The binder covered a largely hydrophobic surface on the target, a DNA replication protein: a leucine-rich helix near the N-terminus, parts of a second helix, and neighboring loop and strand residues, with arginines along the way.

Target sequence: MEQLTRKERLVLGLIPAGCKQAVHKRRLAELTGLSEREAREIIYHLVVEHGLPIGSSTEPGTGGYFIITSAEDMEIATRHLRPRAVKIFKRARALERIAQTMFDKHFKLVLDK

Starting design, a 70-residue minibinder: MSKLLKAFERIEKIQEEAKKEFEELLKEAKKSGDGSDEEIEDLKAAIEAAEQNRKNVKQFMELLKKLEKQ

Folding the sequences together gives this model.
Amino acid sequence: MEQLTRKERLVLGLIPAGCKQAVHKRRLAELTGLSEREAREIIYHLVVEHGLPIGSSTEPGTGGYFIITSAEDMEIATRHLRPRAVKIFKRARALERIAQTMFDKHFKLVLDK
Amino acid sequence: MSKLLKAFERIEKIQEEAKKEFEELLKEAKKSGDGSDEEIEDLKAAIEAAEQNRKNVKQFMELLKKLEKQ
């Protein structure tokens, strides 16, 4: 909602400004007592639901979170998201085509609605 | 610009709140005697990190404010 949960506040407290200071995913989890998955879900909500400019890097051996404060930060935060989104979209489209082909012969009216 | 500045103002305030919450967790860990040496060191590190993060966000906000006045 509009207010952050306690866990969201603790997580945000540990996220540094700038990609060069990014906090490692494991370290964030250790300091908050959360799992890496739980912390990632919280960061997702901070971005999507609360509109906070938090980026992540998946660069080698170090997944990390940072507050976006520069154009470089923004580029790093988004360069992996676009290819991942494209890959997900391509997979979804492929399955839709398969379903269209498979079901056009048996369930055409149901699928073509 | 004002939406961006507002977002960072919110971040700074939340990071200040987070520091206070970590400080309370540290007090509880010391008081109860249940806190391991490792947990206590982690809480101290979290307090330092939250304060440093807050300071860096505030510094960035002051830069943004100066740019708006130009």
């Amino acid at each position: 909602m509009e207010q952050l949960t306690r866990k969201e506040r603790l997580v945000l407290g540990l996220i540094p400004a700038g990609c060069k200071q990014a906090v490692h995913k494991r370290r964030l989890a250790e300091l908050t007592g959360l799992s890496e998955r739980e912390a990632r879900e919280i960061i997702y909500h901070l971005v999507v639901e609360h509109g906070l400019p938090i980026g992540s890097s998946t660069e080698p051996g170090t997944g990390g979170y940072f507050i976006i404060t520069s154009a470089e930060d923004m580029e790093i935060a988004t360069r992996h998201l676009r290819p991942r989104a494209v890959k997900i979209f391509k997979r979804a489209r492929a399955l839709e085509r398969i379903a269209q082909t498979m079901f056009d012969k048996h369930f055409k009216l149901v699928l073509d609605k | 610009m004002s939406k961006l500045l507002k977002a960072f103002e919110r971040i700074e305030k939340i990071q200040e709140e987070a520091k206070k919450e970590f400080e309370e967790l540290l007090k509880e860990a010391k008081k109860s005697g249940d806190g391991s040496d490792e947990e206590i060191e982690d809480l101290k590190a979290a307090i330092e990190a939250a304060e440093q993060n807050r300071k860096n966000v505030k510094q960035f906000m002051e830069l943004l404010k100066k740019l708006e006045k130009q």

The binder's first helix laid F8, I11, I14 and F22 against this surface, and its second helix reached target R27, L31 and T69. Binder Q15 and N53 hydrogen-bonded to the target backbone between L12 and I15.

Computation, not measurement, supplied every structure and decided whether a mutation helped, hurt or left binding alone. Each trial was built on the best design so far, called the reference, and compared with it.

## Trial 1: E21D, A45T

E21D with A45T vs. the starting design: predicted stronger. The shorter D21 kept the salt bridges to target R6 and R9, while T45 packed against target L31, which alanine had only grazed. Binder E24 also gained a salt bridge to target R6, and binder L25 a contact with target L10. A snugger fit may explain the gain, though neither mutation was tested alone. Both were carried forward.

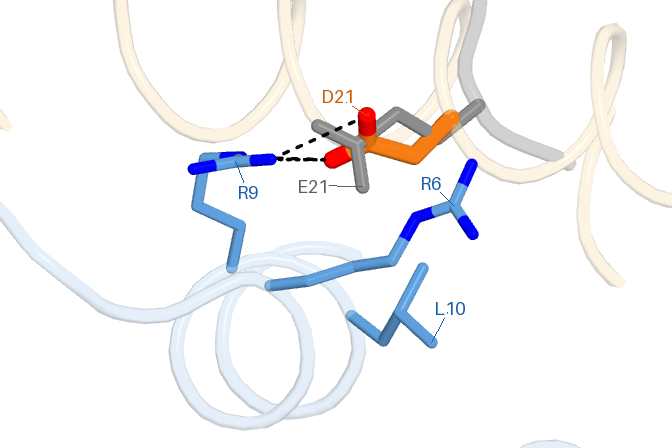
E21D beside target R6, R9 and L10, with the old side chain gray, the new one orange and target residues blue. Dashes in these pictures mark polar contacts in a single prediction; the text counts only contacts that most of the models share.

## Trial 2: I11E, L25Q

The I11E/L25Q variant was predicted to be a far worse binder than the reference. I11 had rested against target L12, P53 and I67, and L25 against target R6 and L10. The variant could not be placed reliably, so its contacts were unknown. Burying a carboxylate among nonpolar side chains was a likely cost, but L25Q may have contributed. Both were dropped.

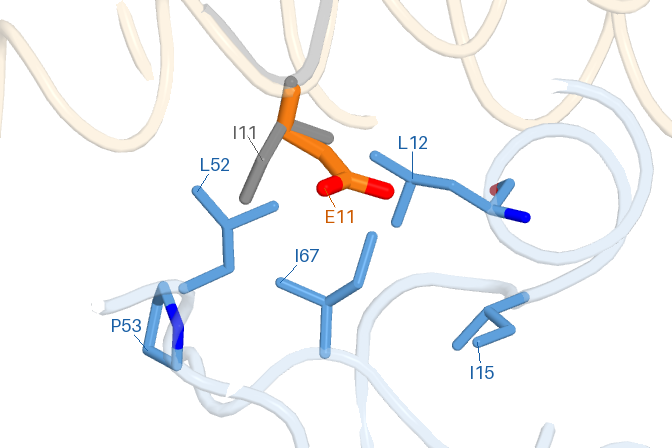
I11E laid onto the earlier design's pose, with target L12, I15, L52, P53 and I67.

## Trial 3: D42N

Next came D42N, and the predicted call was enhanced binding. The amide gave up aspartate's salt bridge to target R27 but stayed against target L31, and binder A50 lost its contact with target G13. Those losses did not explain the gain; perhaps a neutral group was cheaper to desolvate beside a leucine. N42 joined the reference.

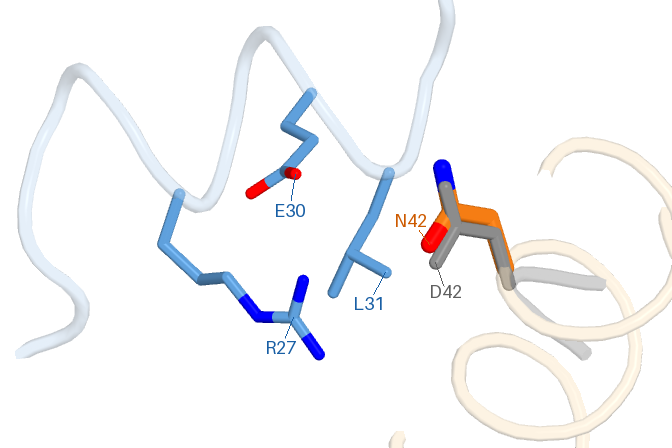
D42N with target R27, E30 and L31.

## Trial 4: I11F, Q15E, F22Y

The I11F/Q15E/F22Y variant was expected to bind far more weakly than the reference, and was discarded. No dependable binding mode emerged. Phenylalanine may have crowded the spot I11 filled by target P53 and I67, and tyrosine added a hydroxyl to the ring that had met target L10 and L14. Glutamate also lacked the amide donor with which Q15 probably engaged the backbone of target L12 and I15. Any of these could have mattered.

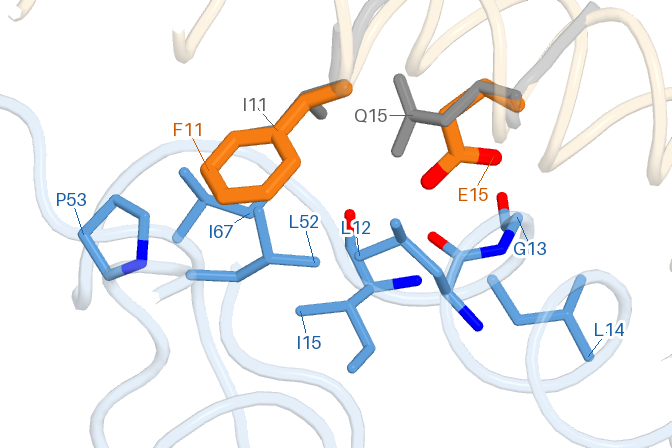
I11F and Q15E laid onto the earlier design's pose, with target residues including L12, I15, P53 and I67.

## Trial 5: T45D, A50L

T45D with A50L vs. the reference: computed to be weaker, so neither stayed. D45 only brushed target L31, where threonine had packed. L50 reached target G13, but binder Q15 lost both that contact and its backbone hydrogen bonds. The leucine may have displaced Q15, although its effect could not be separated from that of T45D.

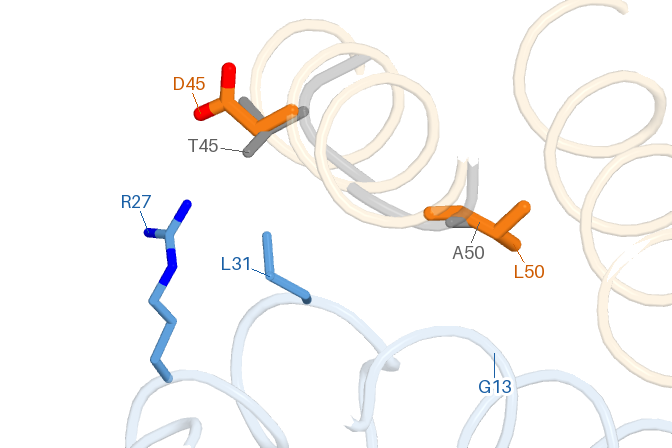
T45D and A50L with target G13, R27 and L31.

## Trial 6: L25I

The L25I variant was modelled as about as good a binder as the reference. Both isomers lay against target L10, suggesting that this contact was indifferent to where the side chain branched. Binder D21 picked up some packing with target R6, to no clear benefit. L25 stayed.

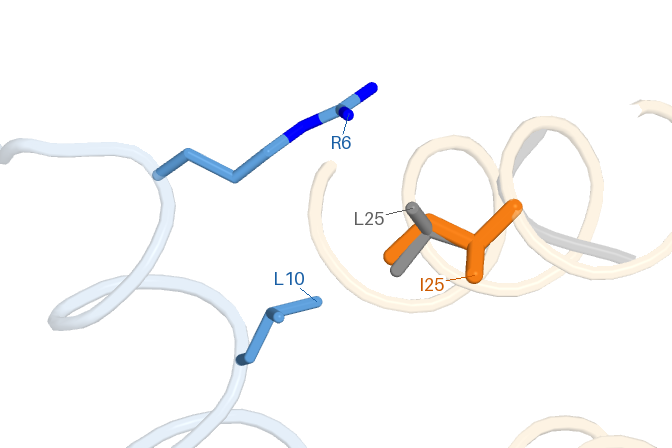
L25I with target R6 and L10.

## Trial 7: E38K

For E38K, the prediction was essentially no effect on binding. Glutamate had made no lasting contact, whereas lysine formed a salt bridge with target E30. Exposed ion pairs often barely repay the cost of shedding water and ordering a long side chain, which may have applied here. It was not kept.

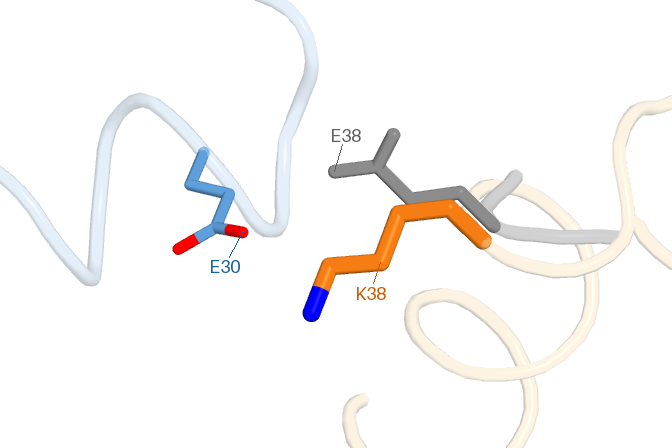
E38K with target E30.

## Trial 8: R10L, I14L, F60Y

The R10L/I14L/F60Y variant was expected to show weaker binding than the reference. Leucine at binder position 10 exchanged arginine's hydrogen bonds to target E2 and H50 for contact with target M1. Leucine at position 14 held on to target L4 and L12 but lost R9. Y60 added a hydrogen bond to the backbone of target T69, while binder Q15 lost its own backbone bonds. The losses apparently outweighed the gains, and all three mutations were dropped.

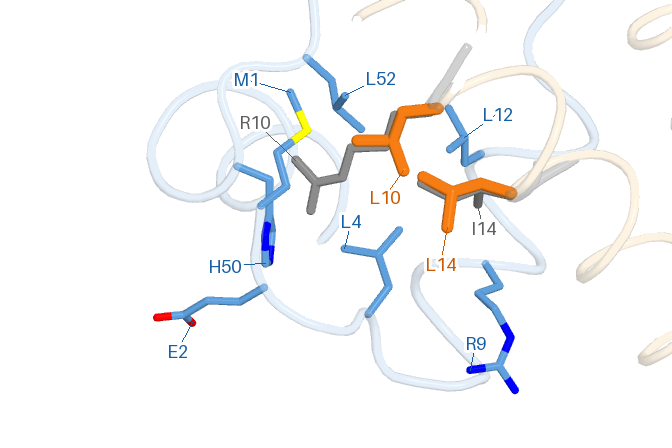
R10L and I14L with target M1, E2, L4, R9, L12, H50 and L52.

## Trial 9: A49L

A49L vs. the reference: predicted roughly equivalent. Alanine had skimmed target G13 and L14, and leucine made fuller contact with L14. There seemed to be room for a larger side chain but little reward for filling it, so A49 remained.

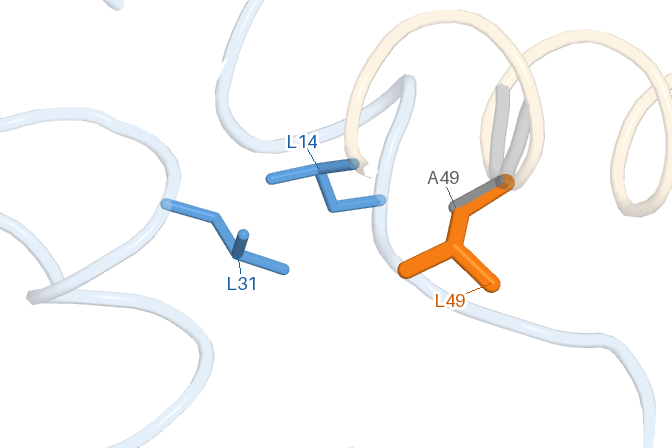
A49L with target L14 and L31.

## Trial 10: A46F, F60Q

The A46F/F60Q variant was computed to be a far worse binder than the reference, and was set aside. It gave no trustworthy complex to inspect. A46 had sat just within reach of target L14 and L31, and F60 against target T69. A phenyl ring may have been too bulky at position 46, but this trial alone could not apportion the blame.

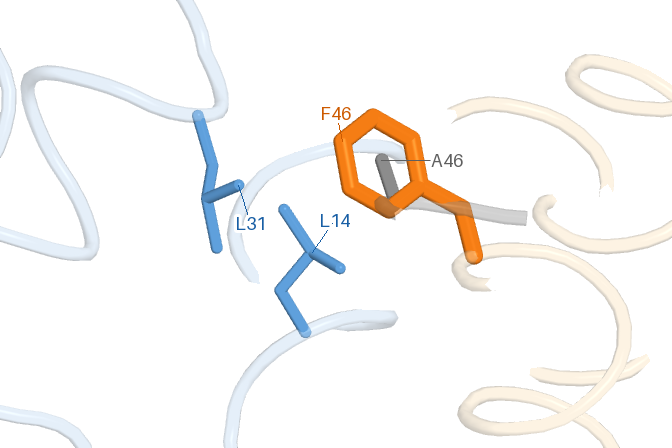
A46F with target L14 and L31.

## Trial 11: E17H

With E17H, the predicted call was no real change in binding. Histidine leaned on target R9 as glutamate had, which suggested that the contact did not depend on a negative charge. E17 was retained.

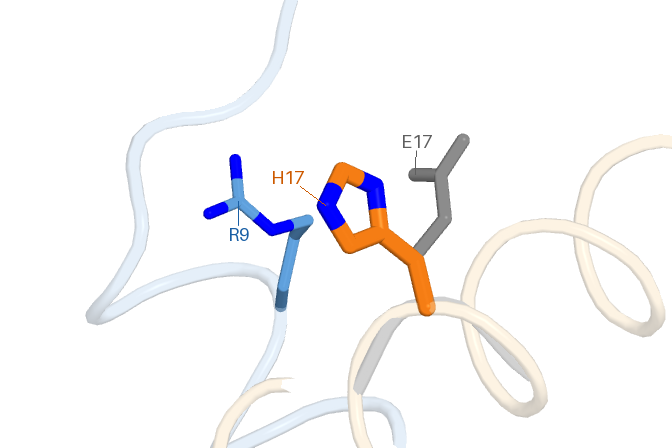
E17H with target R9.

## Trial 12: F22H

Weaker binding than the reference was expected of the F22H variant. Phenylalanine had spanned target L10 and L14, while the smaller, more polar histidine held only L10. Binder A50 gained contact with target G13, but binder Q15 again lost its backbone hydrogen bonds. F22 plausibly both covered the leucines and kept the helix seated for Q15, and it stayed.

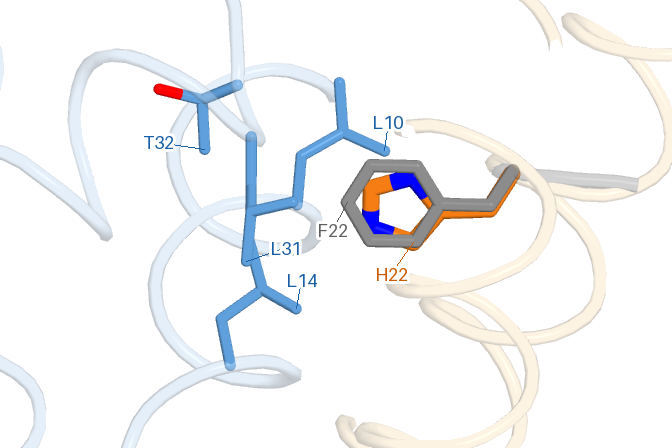
F22H with target L10, L14, L31 and T32.

## Trial 13: R10F, E39D, F60Q

R10F, E39D and F60Q together vs. the reference: predicted stronger. F10 traded arginine's hydrogen bonds for packing against target M1, L4 and L52, a nonpolar cluster well suited to a ring. Position 39 made no stable target contact before or after, and Q60 still lay against target T69. Binder N42 gained a hydrogen bond to target R27, while binder F8 lost target I67.

R10F offered the most obvious explanation, but it was never isolated. All three were carried forward. The presence of F60Q here also made A46F the likelier culprit in trial 10.

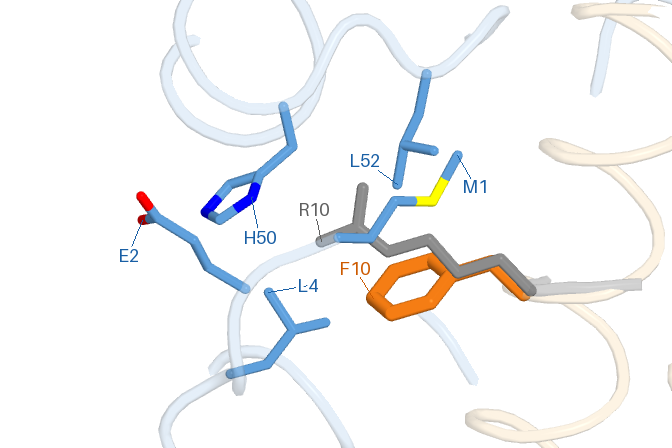
R10F with target M1, E2, L4, H50 and L52.

## Trial 14: A7V, Q15N, N42Y

The A7V/Q15N/N42Y variant was predicted to bind the target far worse than the reference. V7 made closer contact with target M1 and P53, but N15, one methylene shorter than glutamine, no longer bonded to the target backbone. Y42 kept target L31 and lost the hydrogen bond to R27, and binder I11 came off target L12. The missing hydrogen bonds were a plausible cause. None of the mutations was kept.

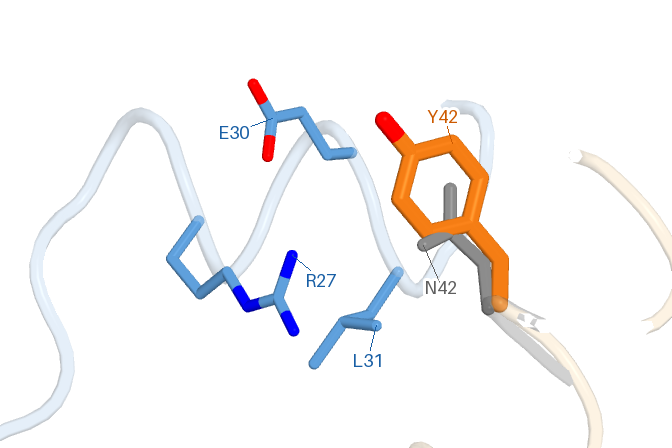
N42Y with target R27, E30 and L31.

## Trial 15: I11V

Then came I11V, with a computed verdict of about the same binding. Valine kept target L12 but gave up P53 and I67, which binder A7 and F8 respectively picked up. These neighbors may have compensated for the missing carbon. The reference kept I11.

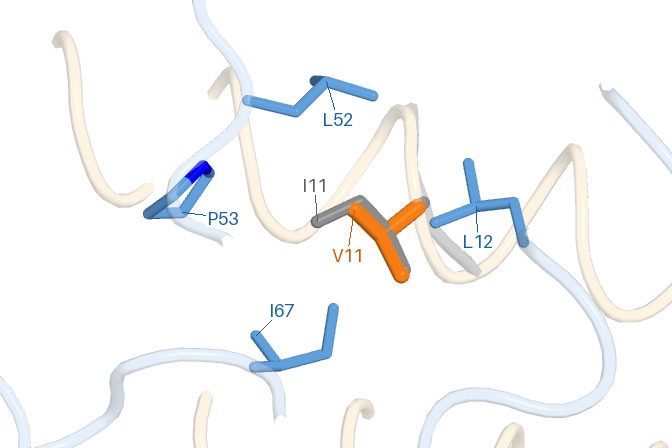
I11V with target L12, L52, P53 and I67.

## Trial 16: F10W, A50Q, N53Y

The F10W/A50Q/N53Y variant was expected to show much weaker binding than the reference. W10 added target H50 to phenylalanine's contacts, Q50 reached target G13, and Y53 spread over target L14, I15 and P16. However, N53's hydrogen bonds to the backbone of target G13 and L14 were gone, as was the bond from binder N42 to target R27. Extra bulk apparently could not replace well-placed polar contacts, and the variant was dropped.

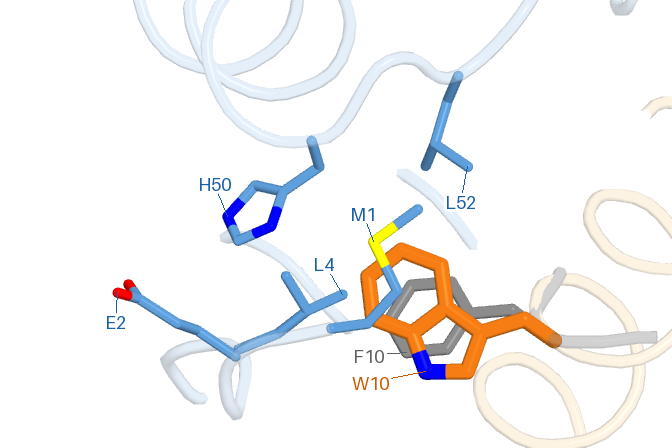
F10W with target M1, E2, L4, H50 and L52.

## The final design

The best design came from trial 13. It carried R10F, E21D, E39D, D42N, A45T and F60Q, and was predicted to bind far better than the start.

Final sequence: MSKLLKAFEFIEKIQEEAKKDFEELLKEAKKSGDGSDEDIENLKTAIEAAEQNRKNVKQQMELLKKLEKQ

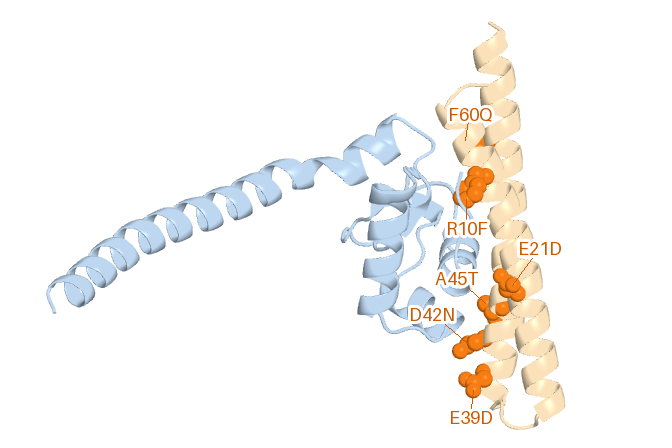
The whole final complex, with the target pale blue, the binder pale orange and side chains that differ from the start as orange spheres.

## What the target wanted

The predictions favored a nonpolar face on the binder's first helix: F10 against target M1, L4 and L52, isoleucine or valine at position 11 by target L12, I14 against target L4, R9 and L12, and F22 across target L10 and L14. They also favored the amides of binder Q15 and N53, bonded to the target backbone. Every variant seen to lose either set of bonds fared worse, although neither residue was mutated alone.

Further along, the preferred design paired binder D21 with target R6 and R9, and binder E24 with target R6. It set the small, neutral N42 and T45 against target L31. Binder position 25 accepted leucine or isoleucine, and the changes tried at 17, 38 and 49 made little predicted difference.

The predictions argued against histidine at binder position 22. Less certainly, because these mutations came in groups, they disfavored a charge or ring at 11, an acid at 45, bulk at 46 or 50, and replacing Q15 or N53. An added contact was no guarantee of better predicted binding, least of all when hydrogen bonds to the target backbone were lost along with it.